The nanobody covers a largely helical surface of a DUF309 domain-containing protein from unclassified Ignavibacteria, where hydrophobic side chains lie among polar loops and charged residues. Every structure here, and every gain, loss or tie, is a computational estimate rather than a measurement.

Target: MEESEQFVKAVDQFNNADFFTAHDSFEELWSDCRTDGRDFLQGLVQLSVGMFHLISGNFKGAVSQLSKSVEKLERFTPKFSEIDVFYVVSKVKNLIFEIEDFQKNDESKSLKELITYFIFPIKYQKENHYGDKDN

Starting nanobody: QVQLQESGGGLVQPGGSLRLSCAASGSTNNLLIMGWYRQTPGNQRELVATILINGKAEYADSLKGRFTISRENAENTVYLQMNSLKPEDTAIYYCKYVKLVNYRGAEDYWGQGTQVTVSS

Predicted complex (target, then binder):
């Protein structure tokens, strides 16, 4: 119960673009975790760090951490802890591609456009569930 | 919410210099882009310069290196150093901050403006 509440809070911090705080929250959960989900939490820490680098303009650091997060999170696809992990991994891969493309094309796009159009939420199953089929 | 306060405007002779500053208060996380715009009567605001959190700056072509934008992230403050001022630089100068609010988007915040007048 209490760990679930801390996890929900960390996800909310991430989804509110508070990536530094989110990484702290996921890291705290990771340090306390004794289950097989420890690597999943490490993947979310790396994701949060990667996003923080991105909004700070450190594109090399962003790609590095986001790539590490994919390596960790892919093992938990399609779903883990009520999180749509397939969605998250797909979005991270697309974001890595877009960051690298941005760097190669002499920044013809603005940083605002890159960040605004390609950031994404950690998506819960409940938030994206289309009503019950039986209803 | 972010509130912006410009300072440093005033009257200066052609060829002179001014340094504008703009400080942010309130909820100041995720200030991705800071910038300066200017407006003359009857015209839309035009871009002068922007600066990213990592210090990368872009300038309007017409200013040709006379203006320098910088930011002090610890103070949430952006500066515009204006050199070799010309009468056509006379305008109200506005600062603008772009804050990433959540995964769905960013918000723009504007200062109230500071008058710069270049007159012989």
């Amino acid at each position: 119960m209490e760990e679930s509440e801390q996890f929900v809070k960390a996800v909310d911090q991430f989804n509110n673009a508070d990536f530094f705080t989110a990484h702290d929250s996921f890291e705290e959960l990771w340090s306390d975790c004794r289950t097989d989900g420890r690597d999943f939490l490490q993947g979310l820490v790396q994701l949060s760090v990667g996003m923080f680098h991105l909004i700070s303009g450190n594109f090399k650091g962003a790609v590095s951490q986001l790539s590490k997060s994919v390596e960790k999170l892919e093992r938990f696809t399609p779903k883990f802890s009520e999180i749509d992990v397939f969605y998250v991994v797909s979005k991270v891969k697309n974001l890595i591609f877009e960051i690298e493309d941005f760097q190669k094309n002499d920044e013809s796009k603005s940083l605002k456009e890159l960040i605004t159009y390609f950031i994404f939420p950690i998506k819960y199953q409940k938030e994206n569930h289309y009503g019950d089929k039986d209803n | 919410q972010v509130q912006l306060q410009e300072s440093g405007g005033g009257l200066v002779q052609p060829g002179g210099s001014l340094r504008l500053s703009c400080a942010a208060s309130g909820s100041t996380n995720n200030l991705l882009i800071m910038g300066w715009y200017r407006q003359t009567p009857g015209n839309q605001r035009e871009l002068v310069a922007t600066i990213l959190i990592n210090g990368k700056a872009e300038y309007a072509d017409s200013l040709k290196g006379r203006f320098t934008i910088s930011r002090e992230n610890a103070e949430n403050t952006v500066y515009l150093q204006m050199n070799s001022l010309k009468p056509e630089d006379t305008a109200i100068y506005y600062c603008k901050y772009v804050k990433l609010v959540n995964y769905r988007g960013a918000e723009d915040y504007w200062g109230q403006g500071t008058q710069v007048t270049v007159s012989s």

Numbering is sequential along each chain, not by an antibody scheme. All mutations are in the nanobody. Each mutant is built on and compared with the current lead, initially the starting design.

Problem: What follows from Leu52 to Asp and Lys56 to Arg, both in CDR2?

Solution: The mutant ranks higher and becomes the current lead. Asp52 only grazes target Leu111, against which leucine packed. Position 56 trades a salt bridge with target Glu107 for a hydrogen bond to target Asp106's backbone. The nanobody's Leu32 leaves target Ile55, and its Asp108 loses a salt bridge to target Lys112. These contacts do not explain the gain.

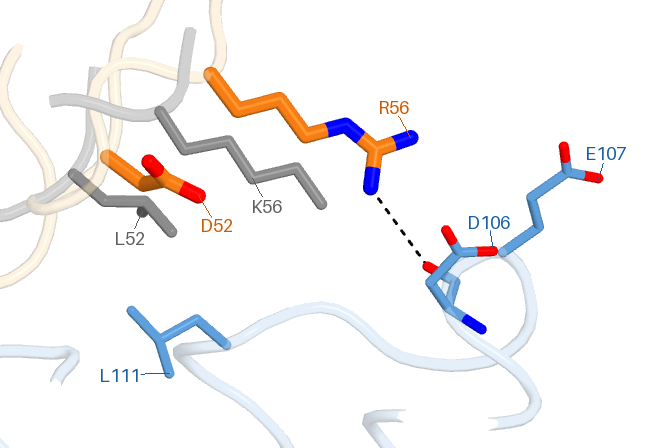
Leu52 to Asp and Lys56 to Arg near target Asp106, Glu107 and Leu111, with old side chains gray, new ones orange and target residues blue. Dashes in these pictures mark polar contacts in a single prediction; a bond that most other predictions lack is treated as absent in the text.

Problem: Does Arg104 to His in CDR3 matter?

Solution: It ranks about the same, so the current lead stays. Neither side chain holds a steady target contact. The nanobody's Arg56 loses its hydrogen bond to target Asp106, suggesting that bond contributes little.

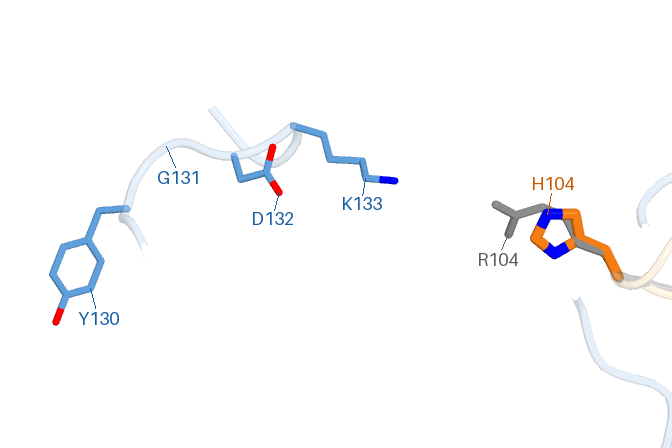
Arg104 to His with target Tyr130, Gly131, Asp132 and Lys133.

Problem: How does Asp52 to Leu fare with Ala106 to Glu in CDR3?

Solution: It ranks far lower and is dropped. The old residues lightly touched target Leu111 and Thr116, respectively; the mutant has no reliably modelled placement. Leu52 was compatible with the starting complex, which casts suspicion on glutamate without isolating it.

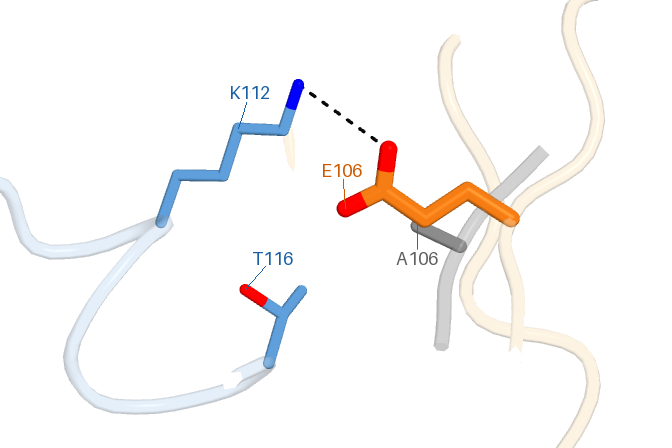
Ala106 to Glu near target Lys112 and Thr116.

Problem: What about Asn102 to Asp with Gly105 to Arg, in CDR3?

Solution: This pair ranks far worse, with no dependable binding arrangement. Asn102 rested against target Asn16, while Gly105 had no steady partner. New charges or the loss of glycine's flexibility could unsettle the loop.

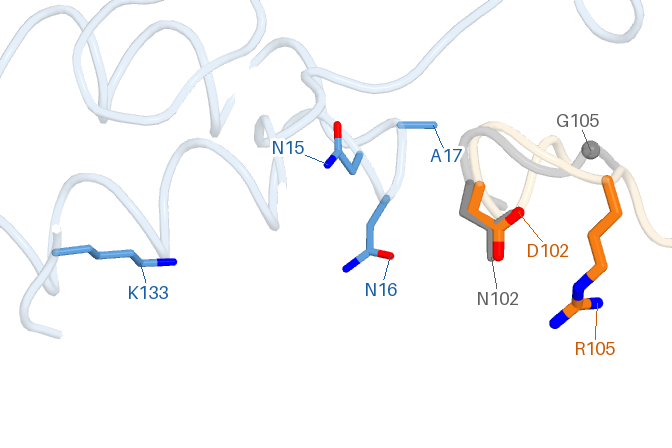
Asn102 to Asp and Gly105 to Arg with target Asn15, Asn16, Ala17 and Lys133.

Problem: What does Val101 to Phe do in CDR3?

Solution: The mutant is expected to be a far weaker binder. Valine only brushed target Asn16 and Ala17, yet with phenylalanine the complex cannot be modelled confidently. Perhaps the large ring disturbs the loop's shape.

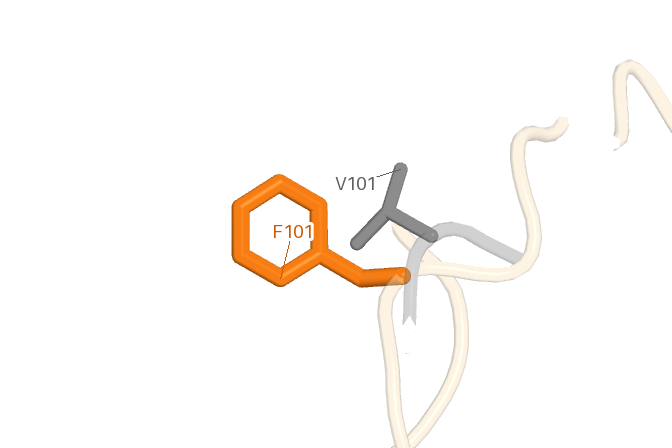
Val101 to Phe, with no target residue close enough to draw.

Problem: Where does Arg56 to Lys with Ala106 to Val rank?

Solution: Higher, making this the current lead. Lysine keeps the hydrogen bond to target Asp106's backbone. Val106 lightly touches target Lys112 as well as Thr116, and the nanobody's Ile33 gains packing against that lysine. A snugger hydrophobic fit may help, though neither mutation is tested alone.

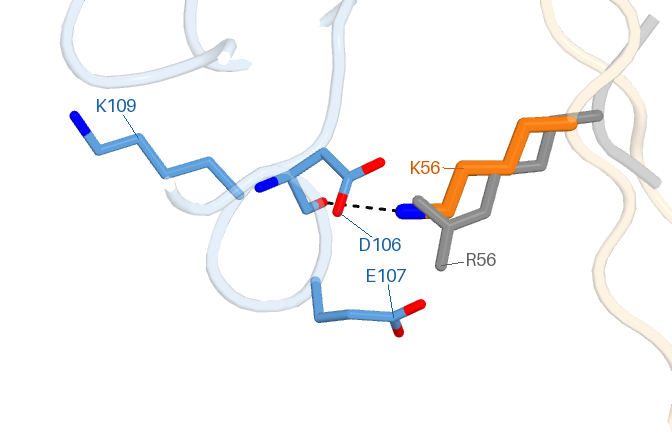
Arg56 to Lys near target Asp106, Glu107 and Lys109.

Problem: What comes of Asn54 to Arg in CDR2 with Tyr103 to Lys in CDR3?

Solution: The mutant ranks far lower. Position 54 gives up packing and a backbone hydrogen bond at target Gly57, lying instead against target Phe59 and Phe102. Lys103 keeps the backbone hydrogen bond to target Asn15 but loses tyrosine's packing on target Asn15, Phe120 and Pro121. The nanobody's Val98 and Leu100 lose target Lys112 and Ile115, respectively. Its Leu32 gains target Ile55 and Phe118, apparently too little to compensate.

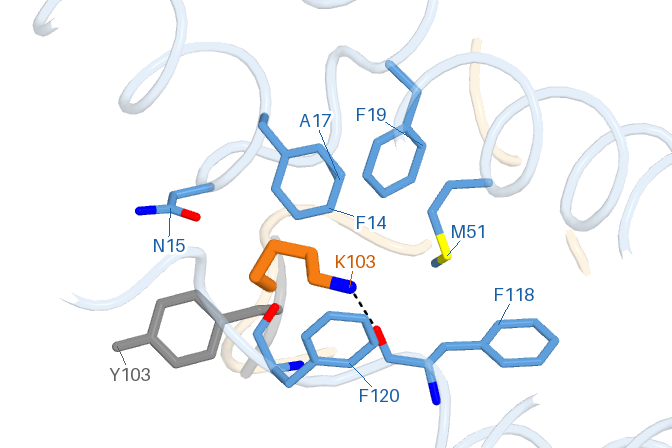
Tyr103 to Lys with target Phe14, Asn15, Phe118 and Phe120.

Problem: How does CDR3 respond to Leu100 to Met and Tyr103 to Ala?

Solution: The ranking is far worse, and no trustworthy pose emerges. Leu100 nestled against target Ala17, Ile115 and Ile119. Methionine is hydrophobic but more flexible, and alanine removes the neighboring ring altogether. Either change could loosen the packing.

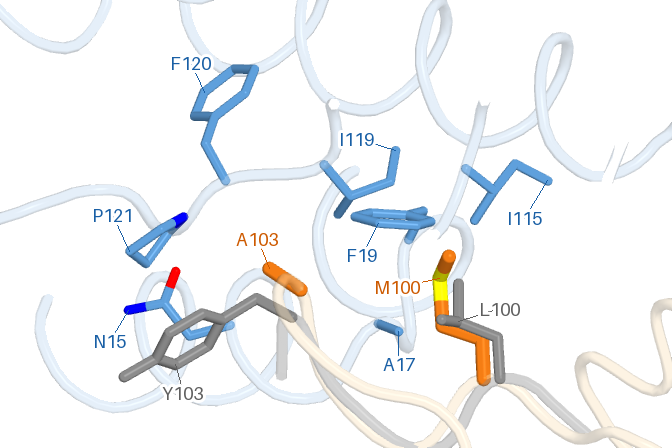
Leu100 to Met and Tyr103 to Ala with target Ala17, Ile115, Ile119, Phe120 and Pro121.

Problem: And Asn54 to Ser with Tyr103 to Glu?

Solution: A far weaker binder is expected. Ser54 touches target Phe59 in place of Gly57. Glu103 retains the backbone bond and packing at target Asn15 and still meets target Pro121, but misses Phe120. The nanobody's Val98 and Leu100 again lose target Lys112 and Ile115. The backbone bond evidently is not enough.

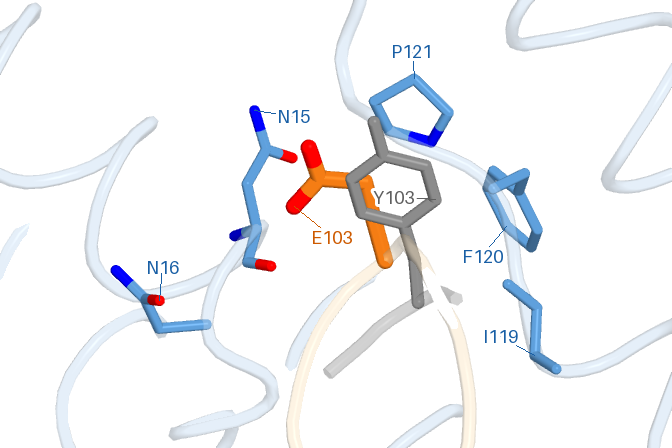
Tyr103 to Glu with target Asn15, Phe120 and Pro121.

Problem: What is the effect of Tyr103 to Phe alone?

Solution: It ranks far lower. The ring still packs against target Asn15, Phe120 and Pro121, but the backbone hydrogen bond to Asn15 disappears, as does the nanobody's Ile33 contact with target Lys112. Only a hydroxyl is removed, so that group may help position the loop indirectly.

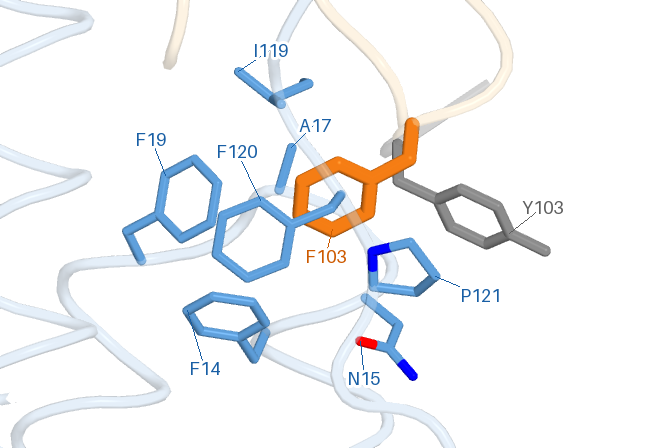
Tyr103 to Phe with target Asn15, Phe120 and Pro121.

Problem: How does Asn29 to Arg in CDR1 compare?

Solution: This mutant ranks better and takes over as the current lead. Asparagine only skimmed target Ala17. Arginine hydrogen-bonds to target Asn16's backbone and packs against target Asp18. Its reach probably helps, and its positive charge may suit the acidic neighbor, although no salt bridge is modelled.

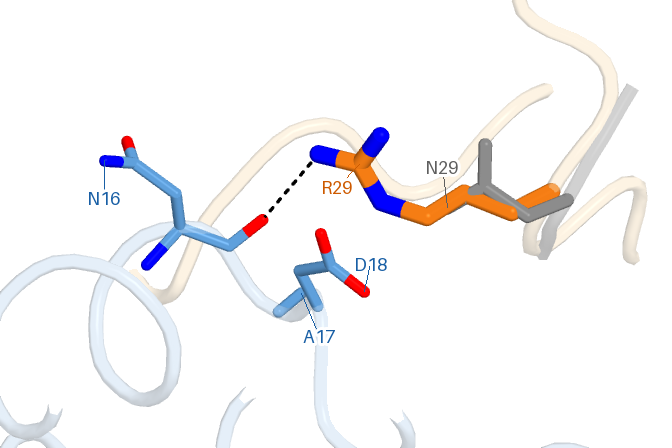
Asn29 to Arg near target Asn16, Ala17 and Asp18.

Problem: What happens with Leu32 to Glu in CDR1?

Solution: The mutant ranks far worse, and its position on the target becomes uncertain. Leucine packed against target Ile115. A carboxylate there would likely shed water without finding a polar partner.

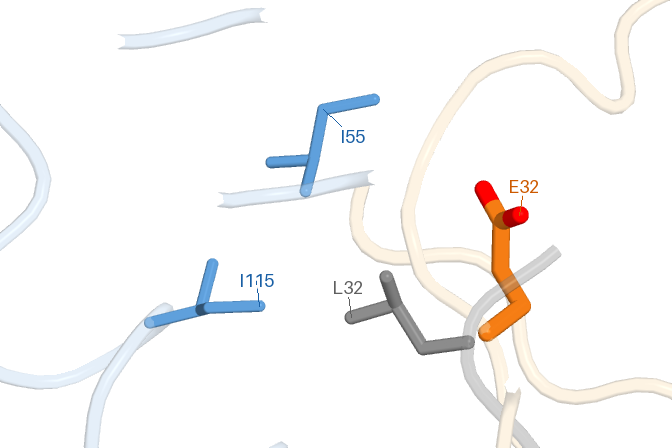
Leu32 to Glu, laid onto the earlier design's pose, near target Ile55 and Ile115.

Problem: What about Ile33 to Arg in CDR1 with Tyr103 to Met?

Solution: Predicted binding is far weaker, with no reliable pose. Ile33 packed against target Lys112, which arginine might repel. Methionine lacks the ring that lay against target Phe120 and Pro121. Their effects cannot be separated.

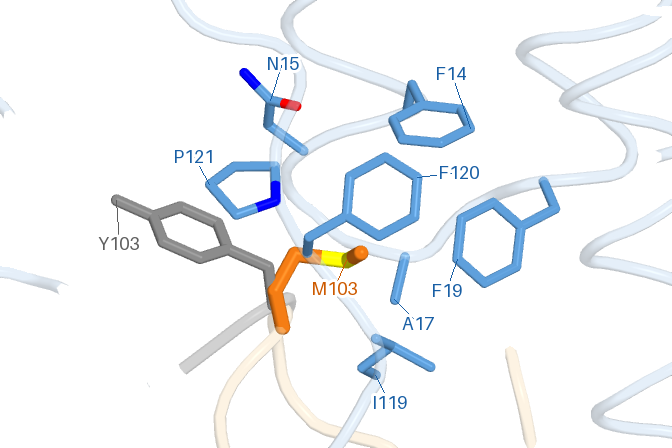
Tyr103 to Met with target Asn15, Phe120 and Pro121.

Problem: Where does Asn102 to Val leave the design?

Solution: Far lower in rank, without a convincing complex. Asparagine packed against target Asn16. Branched, nonpolar valine may suit neither that polar neighbor nor the loop's conformation. The earlier Asp102 mutant also ranks far lower, though it carries another mutation.

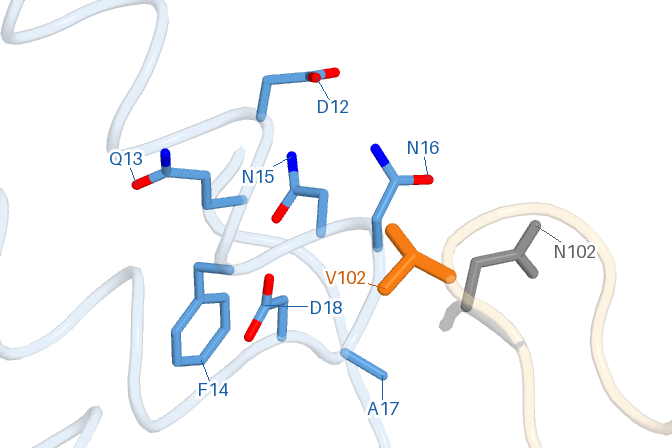
Asn102 to Val, laid onto the earlier design's pose, near target Asn15, Asn16 and Ala17.

Problem: What results from Arg29 to Asn with Asp52 to Leu?

Solution: The mutant ranks far worse. Asn29 loses arginine's contacts with target Asn16 and Asp18. Leu52 packs on target Leu111, as Asp52 does in the current lead, but the nanobody's Ile53 loses Leu111 and its Asn54 loses the hydrogen bond to target Gly57. Its Leu32 regains target Ile55. Aspartate may help seat CDR2, but losing Arg29 could also account for the drop.

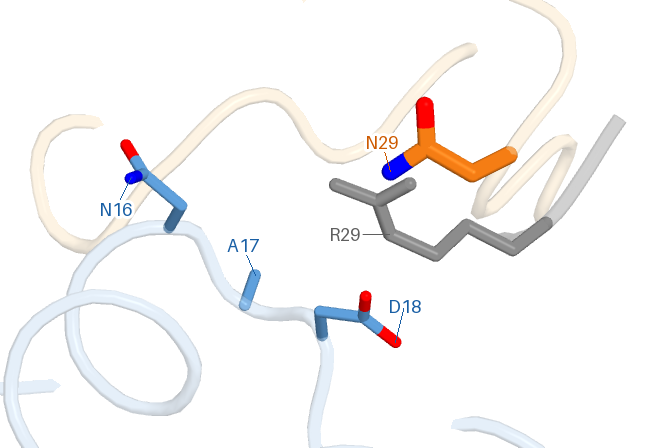
Arg29 to Asn near target Asn16, Ala17 and Asp18.

The best design is the Asn29 to Arg mutant, which also carries Asp52 and Val106, with position 56 back to lysine. It ranks far higher than the start, and its interface is confidently predicted.

Final nanobody: QVQLQESGGGLVQPGGSLRLSCAASGSTRNLLIMGWYRQTPGNQRELVATIDINGKAEYADSLKGRFTISRENAENTVYLQMNSLKPEDTAIYYCKYVKLVNYRGVEDYWGQGTQVTVSS

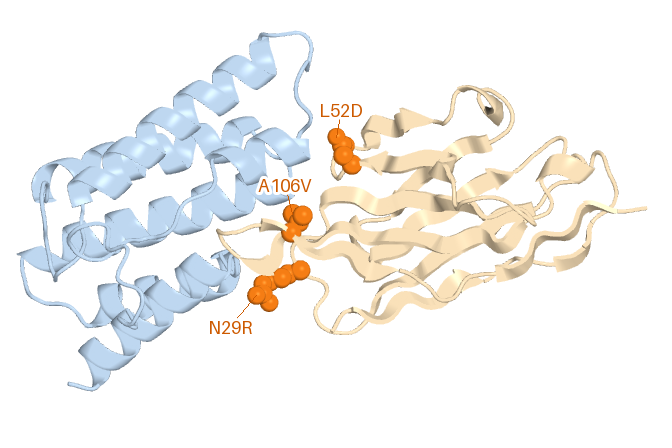
The final complex, target pale blue and nanobody pale orange, with side chains that differ from the start as orange spheres.

For this target, the predictions favor hydrophobic packing bordered by hydrogen bonds to its backbone. The nanobody's Leu32 and Leu100 cover target Ile115, Ile33 and Val98 flank target Lys112, and Ile53 meets target Ile55 and Leu111. Polar Arg29, Asn30 and Asn54 bond to target Asn16, Ala17 and Gly57, respectively. Nanobody position 103 favors tyrosine, combining a backbone bond to target Asn15 with ring packing on target Phe120 and Pro121. Asp52 and Val106 are worth keeping, though neither benefit is isolated, and position 104 tolerates histidine. The predictions argue against glutamate at nanobody position 32, a bulky ring at 101, replacing Asn102, and even the conservative Tyr103 to Phe.